User: The target is a UPF0033 domain-containing protein from Alphaproteobacteria.

Target sequence: MTENHSENTLDLSGLLCPLPVLKARKRLEGMAPGAILKVIATDPMSAIDMPHFCNEQGHELLDQQQHGPALIFRIRRS

Starting nanobody, numbered sequentially along the chain: EVQLVESGGGLVKPGGSLRLSCAASGFTSDNYTDAWFRQAPGKEREFVSAILSGGGTLYADSVKGRFTISRDNAKNSLYLQMNSLRAEDTAVYYCARFEQLREGRRIKQYAYWGQGTLVTVSS

A model of the two together, with the target as the first chain:
Amino acid sequence: MTENHSENTLDLSGLLCPLPVLKARKRLEGMAPGAILKVIATDPMSAIDMPHFCNEQGHELLDQQQHGPALIFRIRRS
Amino acid sequence: EVQLVESGGGLVKPGGSLRLSCAASGFTSDNYTDAWFRQAPGKEREFVSAILSGGGTLYADSVKGRFTISRDNAKNSLYLQMNSLRAEDTAVYYCARFEQLREGRRIKQYAYWGQGTLVTVSS
């Protein structure tokens, strides 16, 4: 089994609200249902608005972690 | 019934300090982010600081080095120590709790807000 770096990763470091949510929404719209997007963000507001966005759109927030200044989300496209 | 109640606001001169408190009650989850927001007259509510469920802290650039967020889990209380206050810090300060709950295969977030406490920084 390959744990491959071709995973869907969207690096939004340095972007401020509302851009991380807007870009995550656009990327997820282009993905197949069930696919997983890894989102990296550094805006502290993302800890609040990214989970909210998932609730509103029906996506699954699988994981939320903080690694130093970065917040990492794993989101399954509904 | 869940409740968040802020206190500690008041009138202070520029350069002064205040400590805000937020008492949380009625919550049953232990997976949540607590945060402070503020809203000045005629402006949108803006993020000030947060403390994540794992204890990591986050700050808006405008308050870094002057404000310190902390949480006492035993007292279910959130604090904001505000030092070196400026006129621009004048606002109603709100505490908020963002609970994350597992619902089936999903984690959903629910937001709860206090009623706010006024901080006025004026010479």
């Amino acid at each position: 089994m390959t744990e491959n770096h071709s995973e869907n990763t969207l690096d939004l470091s340095g972007l401020l609200c509302p851009l991380p949510v807007l870009k995550a929404r656009k990327r997820l719209e282009g993905m197949a249902p069930g696919a997983i997007l890894k989102v990296i963000a550094t805006d502290p507001m993302s800890a609040i608005d990214m989970p909210h966005f998932c609730n509103e759109q029906g996506h699954e927030l699988l994981d939320q972690q903080q690694h130093g200044p970065a917040l990492i989300f794993r989101i399954r496209r509904s | 019934e869940v409740q968040l109640v802020e206190s500690g606001g008041g009138l202070v001169k520029p350069g002064g300090s205040l400590r805000l408190s937020c008492a949380a009650s009625g919550f049953t989850s232990d997976n949540y982010t607590d945060a402070w927001f503020r809203q000045a007259p005629g402006k949108e509510r803006e993020f000030v600081s947060a403390i994540l469920s794992g204890g990591g802290t986050l700050y808006a650039d405008s308050v870094k080095g002057r404000f310190t967020i902390s949480r006492d889990n035993a007292k279910n209380s959130l604090y904001l120590q505000m030092n070196s206050l400026r006129a621009e810090d004048t606002a109603v300060y709100y505490c908020a709790r963002f609970e994350q709950l597992r619902e089936g295969r999903r984690i959903k977030q629910y937001a709860y807000w206090g009623q706010g406490t006024l901080v006025t920084v004026s010479s």

Model: Every structure and binding outcome here is predicted rather than measured.

User: The binder's Leu58 in CDR2 rests on target Pro44. Its Gln109 in CDR3 touches target Pro51 and hydrogen-bonds to Asn55 and the Ile48 backbone. Do p.Leu58Pro and p.Gln109Phe make a better binder?

Model: No, a far worse one is predicted, with no reliable binding pose. Proline may distort the CDR2 backbone, and an aromatic ring may fit poorly where the slim, polar glutamine sits.

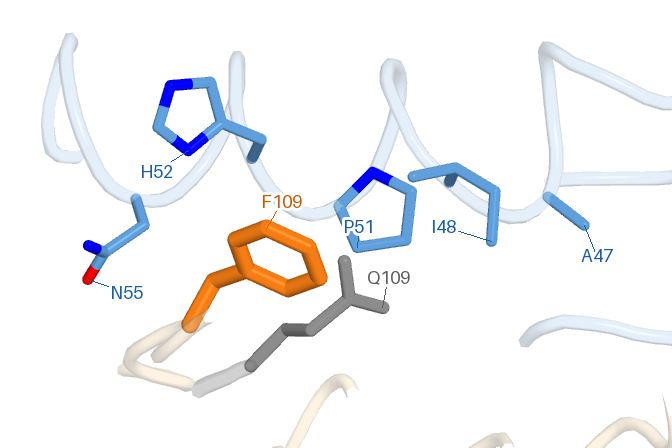
The p.Gln109Phe site, with the old side chain gray, the new one orange, and target residues including Ile48, Pro51 and Asn55 blue. Throughout, dashed lines are the polar contacts of just the one model drawn; some don't hold up in repeat predictions, and the text doesn't count them.

User: Arg105 in CDR3 forms a salt bridge with target Glu60, close to target Arg76. True or false: p.Arg105Gly with p.Gln109Phe changes binding very little.

Model: False; predicted binding deteriorates, and the pose is uncertain. Both mutants so far carry Phe109, which casts suspicion on it without isolating it.

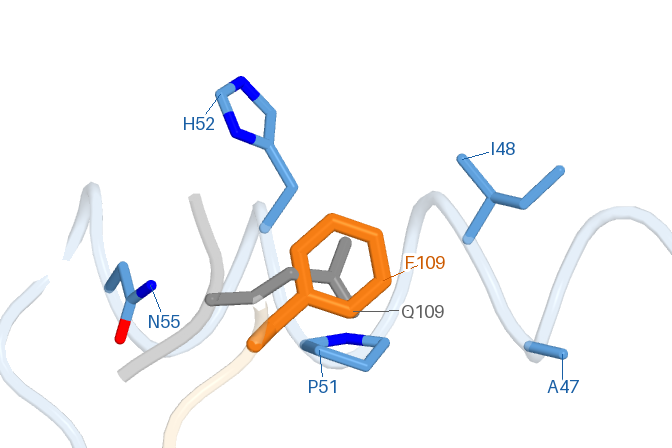
The p.Gln109Phe site beside target Ile48, Pro51, His52 and Asn55.

User: In CDR3, Phe98 lies against target Ile48, while Ile107 grazes target Asn55, Leu61 and Leu62. Is combining p.Phe98Gly, p.Ile107Val and p.Gln109Leu an upgrade?

Model: No, a large predicted downgrade, without a dependable pose. Glycine probably leaves hydrophobic target Ile48 partly uncovered, and leucine has no side-chain amide to bond with that residue's backbone.

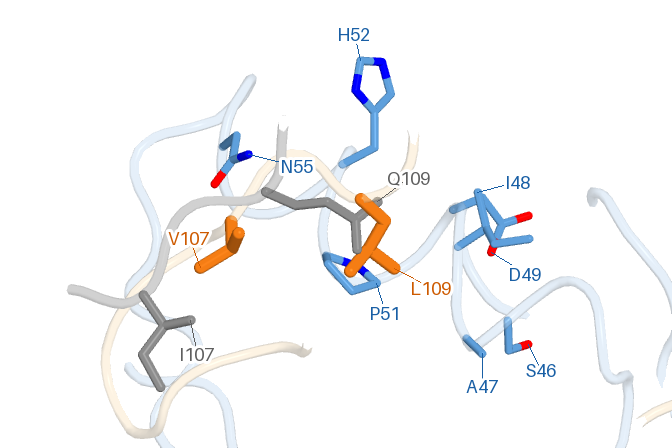
Mutations p.Gln109Leu and p.Ile107Val, laid onto the baseline pose near target Ile48, Pro51 and Asn55.

User: Leu52 in CDR2 contacts target Gln66. With p.Leu52Tyr and p.Ile107Met, does the binder become less sticky?

Model: Yes, it is predicted to be less sticky. No trustworthy pose emerges, so it is only an inference that tyrosine is too bulky for the leucine's place.

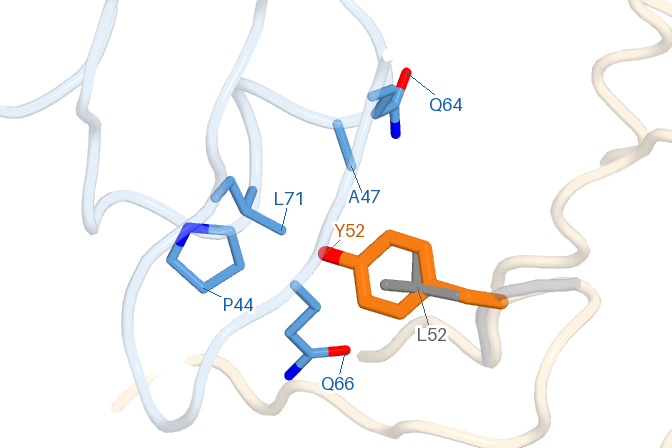
Mutation p.Leu52Tyr, laid onto the baseline pose near target Pro44, Gln66 and Leu71.

User: Gly56 in CDR2 just brushes target Gln66, and Arg106 in CDR3 leans on target Glu60. Would p.Leu52Gln, p.Gly56Ser and p.Arg106Leu make the binder better?

Model: Probably not; it looks worse in the prediction, which cannot place it reliably. The mutant gives up a hydrophobic side chain at 52 and a positive charge beside the target's glutamate, and either could matter.

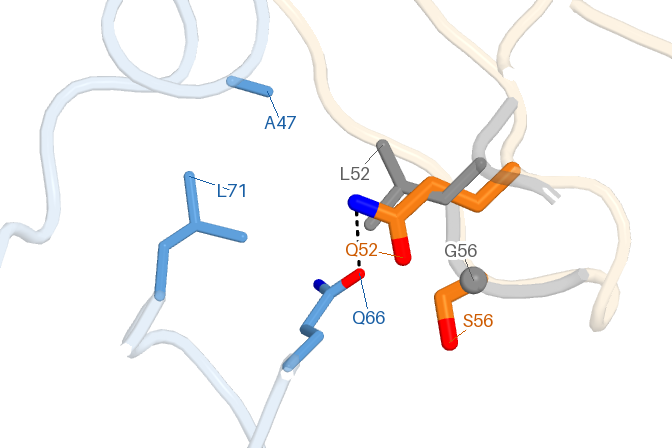
The p.Leu52Gln and p.Gly56Ser sites with target Ala47, Gln66 and Leu71.

User: Can I order p.Leu58Gln, p.Ile107Leu and p.Gln109Thr without losing binding? They alter the contacts with target Pro44, Leu61 and Ile48, respectively.

Model: No, binding is expected to drop sharply, and the pose is unresolved. Threonine may be too short to reach the backbone of target Ile48, while glutamine offers target Pro44 a less hydrophobic partner.

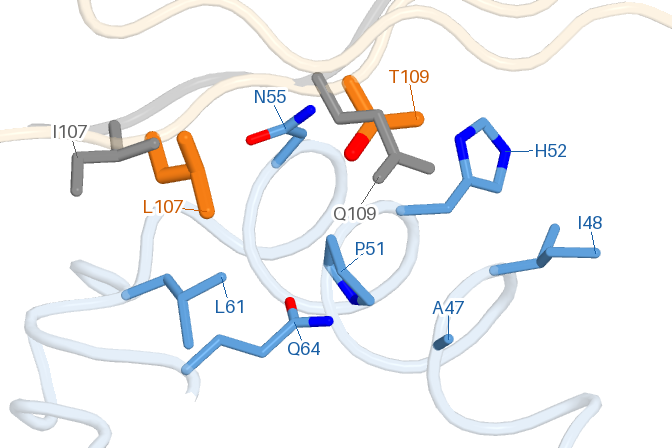
The p.Gln109Thr and p.Ile107Leu sites with target Ile48, Pro51, Asn55 and Leu61.

User: Does pairing p.Leu52Tyr, at the contact with target Gln66, and p.Arg105Gly, at the bridge to target Glu60, make a better binder?

Model: No, the prediction gives a worse one, with no settled pose. Tyr52 now fares badly with two different partners, which suggests that its ring is unwelcome.

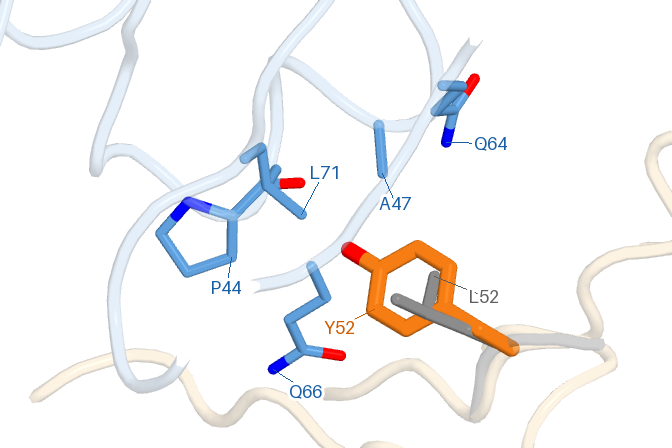
Mutation p.Leu52Tyr, overlaid on the baseline pose beside target Pro44, Gln66 and Leu71.

User: True or false: p.Gly56Tyr, where glycine skims target Gln66, together with p.Arg105Gly, at the bridge to target Glu60, changes binding very little.

Model: False; predicted binding improves, and this mutant becomes the baseline. Tyr56 lies against target Gln66 and hydrogen-bonds to the backbone of target Gly68. Gly105 only grazes target Leu62, while the binder's Ile107 gains contact with target Asp63. The tyrosine plausibly helps by reaching surface that glycine cannot, though its effect is not isolated.

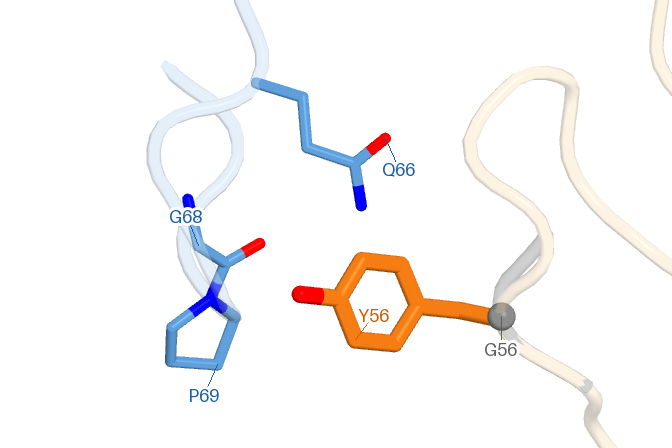
Mutation p.Gly56Tyr near target Gln66, Gly68 and Pro69, with the old binder laid onto the new pose.

User: The binder's Tyr56, Leu58 and Phe98 cover target Gln66, Pro44 and Ile48, respectively. Is combining p.Tyr56Gln, p.Leu58Ile and p.Phe98Ile an upgrade?

Model: No, a steep predicted downgrade, leaving no credible pose. Removing both aromatic rings probably costs broad packing surfaces that the smaller replacements cannot supply.

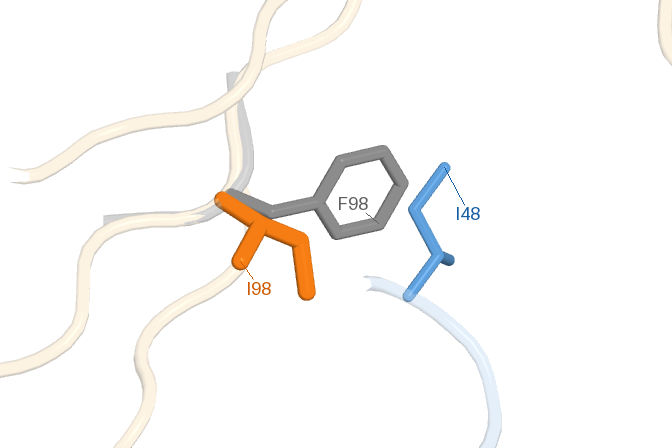
Mutation p.Phe98Ile, laid onto the baseline pose beside target Ile48.

User: Thr33 in CDR1 hardly reaches target Ile48, and Tyr56 holds target Gln66 and Gly68. With p.Thr33Val and p.Tyr56Asn, does the binder become less sticky?

Model: Yes, less sticky, as modelled. Val33 only brushes target Ala47 and Ile48. Asn56 still touches target Gln66 but loses the Gly68 hydrogen bond, presumably because it is shorter. The binder's Lys108 gains contact with target Asn55, but other CDR3 residues lose a hydrogen bond to target Gln64, a salt bridge to Glu60 and packing against Asp63.

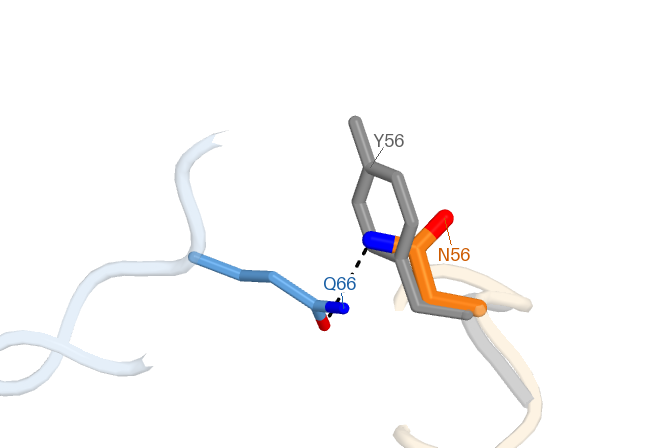
Mutation p.Tyr56Asn beside target Gln66, with the old binder laid onto the new pose.

User: Gly54 in CDR2 has no consistent contact, and Leu58 meets target Pro44. The binder's Ile107 touches target Leu61 and Asp63, bonding backbone to backbone with Leu61. Would p.Gly54Leu, p.Leu58Ala and p.Ile107Met make the binder better?

Model: Probably, yes; predicted binding improves, and all three join the baseline. Leu54 and Leu52 both gain packing against target Gln66, while Ala58 and Met107 keep their predecessors' contacts. The binder's Gln100 trades its hydrogen bond with target Gln64 for packing. Fuller coverage of target Gln66 may explain the gain, but no single mutation can claim it.

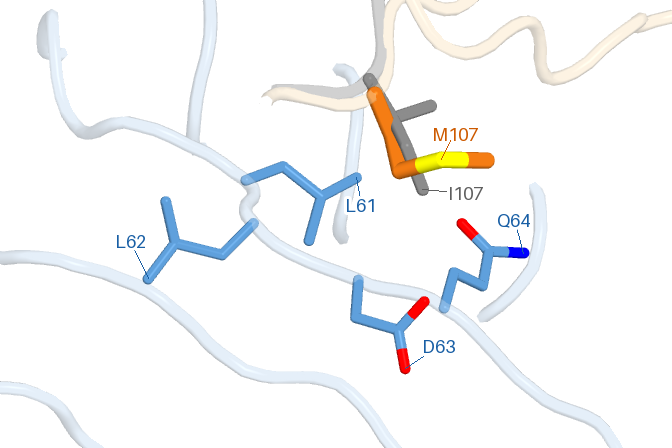
The p.Ile107Met site with target Leu61, Leu62, Asp63 and Gln64.

User: The binder's Leu52 now nestles among target Pro44, Gln66 and Leu71. Arg102 in CDR3 forms a salt bridge with target Asp63 and hydrogen-bonds to the Leu62 backbone. Can I order p.Leu52Asn with p.Arg102Asn without losing binding?

Model: No, a large drop is predicted, and the pose becomes unreliable. Asparagine is probably too polar for the leucine's largely hydrophobic surroundings, and it lacks the arginine's reach and charge.

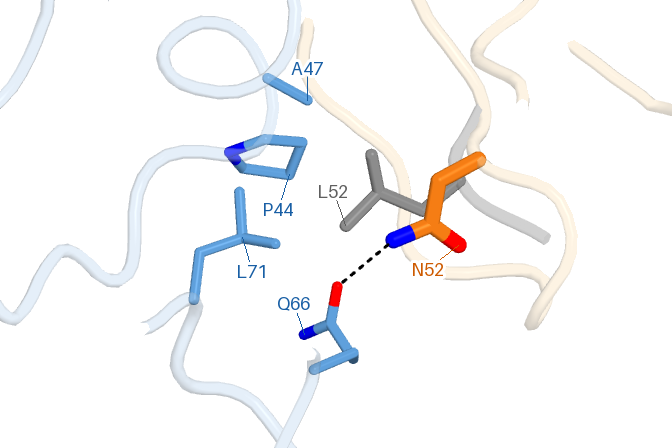
The p.Leu52Asn site with target Pro44, Ala47, Gln66 and Leu71.

User: The binder's Leu52 and Leu54 both touch target Gln66. Do p.Leu52Tyr and p.Leu54Tyr make a better binder?

Model: No, a much worse one is expected, with no convincing pose. Two large rings may crowd this part of CDR2, consistent with the earlier Tyr52 mutants.

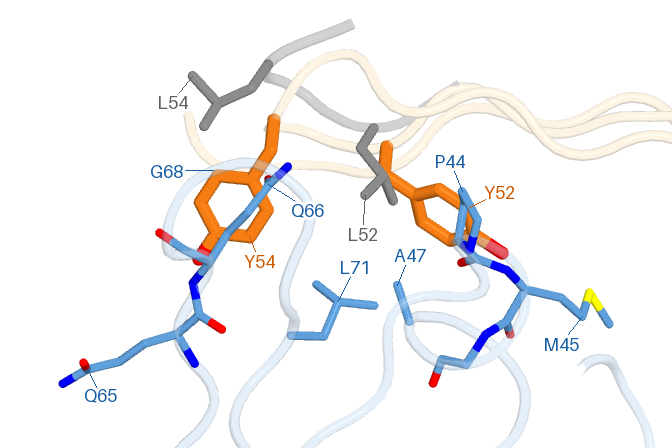
Mutations p.Leu52Tyr and p.Leu54Tyr, laid onto the baseline pose near target Pro44, Gln66 and Leu71.

User: The binder's Arg106 forms a salt bridge with target Glu60, and its Gln109 engages target Ile48 and Pro51. True or false: p.Arg106Asn with p.Gln109Tyr changes binding very little.

Model: False; computed binding deteriorates greatly. Asn106 still touches target Glu60 but loses the salt bridge. Tyr109 keeps the hydrogen bond to the target's Ile48 backbone and the Pro51 contact, and adds target His52. Lost charge or added bulk may be responsible, but the contacts do not fully explain so large a fall.

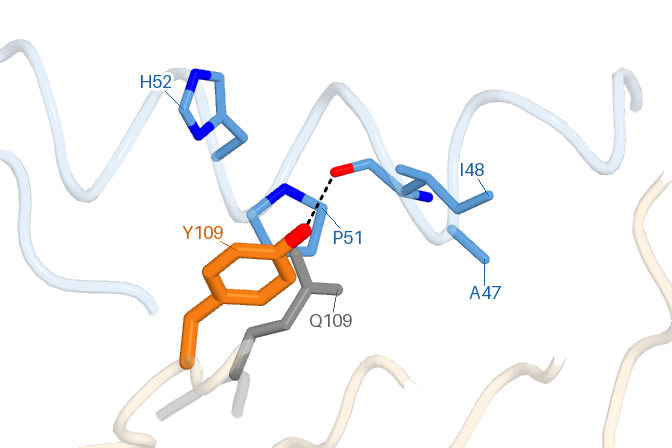
The p.Gln109Tyr site with target Ala47, Ile48, Pro51 and His52.

User: In CDR3, Gln100 rests on target Gln64 and Gly105 skims target Leu62. Is p.Gln100Leu with p.Gly105Arg an upgrade?

Model: Yes, a predicted upgrade, and the new baseline. Leu100 touches target Pro51 as well as Gln64. The restored Arg105 bridges to target Glu60, though it sits near the like-charged target Arg76 and the binder's Arg106 loses its own bridge. Since one bridge replaces another, leucine's hydrophobic contact with the proline ring is a plausible source of the gain, but the mutations are not separated.

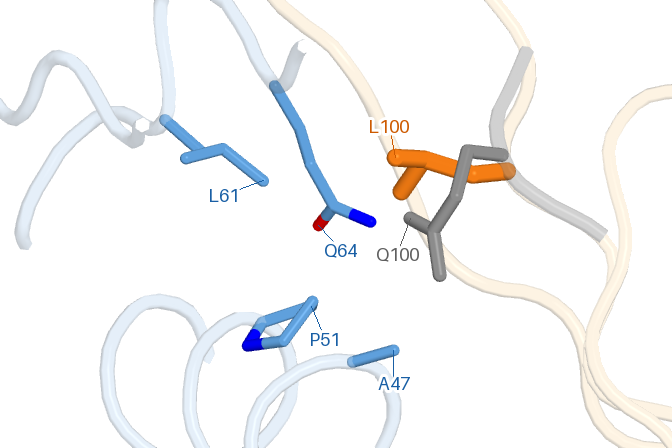
The p.Gln100Leu site with target Ala47, Pro51, Leu61 and Gln64.

User: Ala35 in CDR1 grazes target Ile48, which the binder's Phe98 covers, and its Arg102 holds target Leu62 and Asp63. With p.Ala35Glu, p.Phe98His and p.Arg102Gly, does the binder become less sticky?

Model: Yes, far less sticky by prediction, with no clear pose. A charge and a polar ring probably suit hydrophobic target Ile48 poorly, and glycine cannot form the salt bridge to target Asp63.

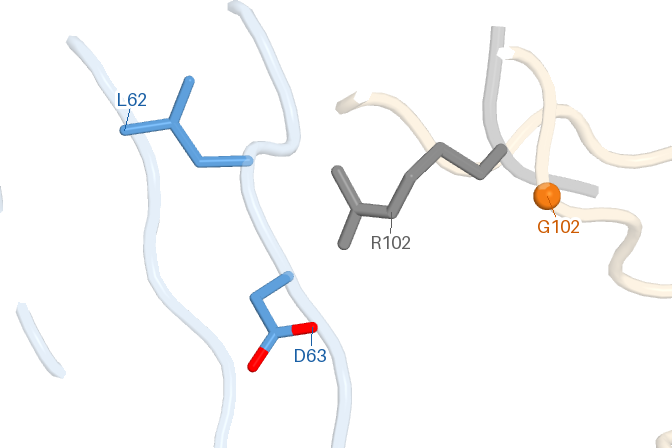
Mutation p.Arg102Gly, laid onto the baseline pose beside target Leu62 and Asp63.

User: The binder's Leu52 touches target Pro44 and Leu71, its Leu54 meets target Gln66, and its Arg105 pairs with target Glu60. Would p.Leu52Asp, p.Leu54Gly and p.Arg105Trp make it better?

Model: Probably not; it looks far worse and is modelled in a different pose. Asp52 forms a salt bridge with target Lys26, while Gly54 and Trp105 make no lasting contact. Losing both leucines and the arginine likely undermines the original fit, and the new bridge appears not to compensate.

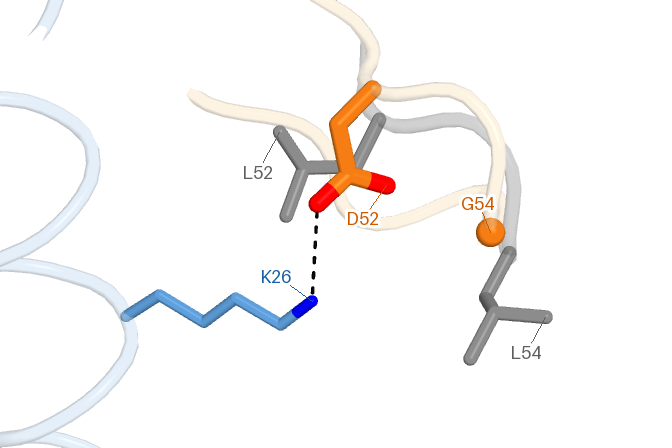
Mutations p.Leu52Asp and p.Leu54Gly with target Lys26, the old binder laid onto the new pose.

User: Which design comes out best overall?

Model: The baseline carrying p.Gly54Leu, p.Gly56Tyr, p.Leu58Ala, p.Gln100Leu and p.Ile107Met, with arginine back at 105. It is predicted to bind far better than the start, through a confidently modelled interface.

Its sequence: EVQLVESGGGLVKPGGSLRLSCAASGFTSDNYTDAWFRQAPGKEREFVSAILSLGYTAYADSVKGRFTISRDNAKNSLYLQMNSLRAEDTAVYYCARFELLREGRRMKQYAYWGQGTLVTVSS

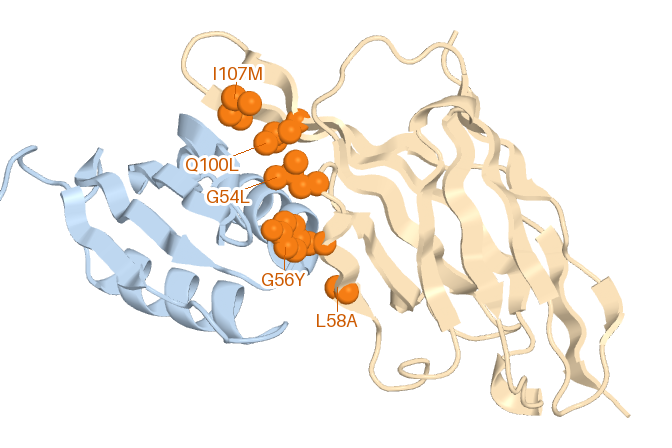
The whole final complex, with the target pale blue, the binder pale orange and side chains that differ from the start as orange spheres.

User: What does this target want from a binder?

Model: The predictions favor hydrophobic cover for the target's helical residues. The binder's Phe98 and Thr33 meet target Ile48, its framework Phe47 meets target Met45, and its Leu100 meets target Pro51. Leu52 spans target Pro44 and Leu71, and a small alanine at 58 suffices to touch that proline. Gln109 adds a slim hydrogen-bond donor for the target's Ile48 backbone.

Along the target's acidic strand, they favor long, positive side chains: Arg102 for target Asp63, and Arg105 and Arg106 around target Glu60, with Met107 pairing backbone to backbone with target Leu61. In CDR2 they favor reach, with Leu54 against target Gln66 and Tyr56 against target Gly68 and Pro69.

They disfavor polar, charged or aromatic replacements for the binder's Leu52, smaller or more polar ones for Phe98, shorter ones for Tyr56, uncharged ones for Arg102 or Arg106, and every replacement tried for Gln109. Each mutant changes several positions at once, so these individual preferences remain inferences.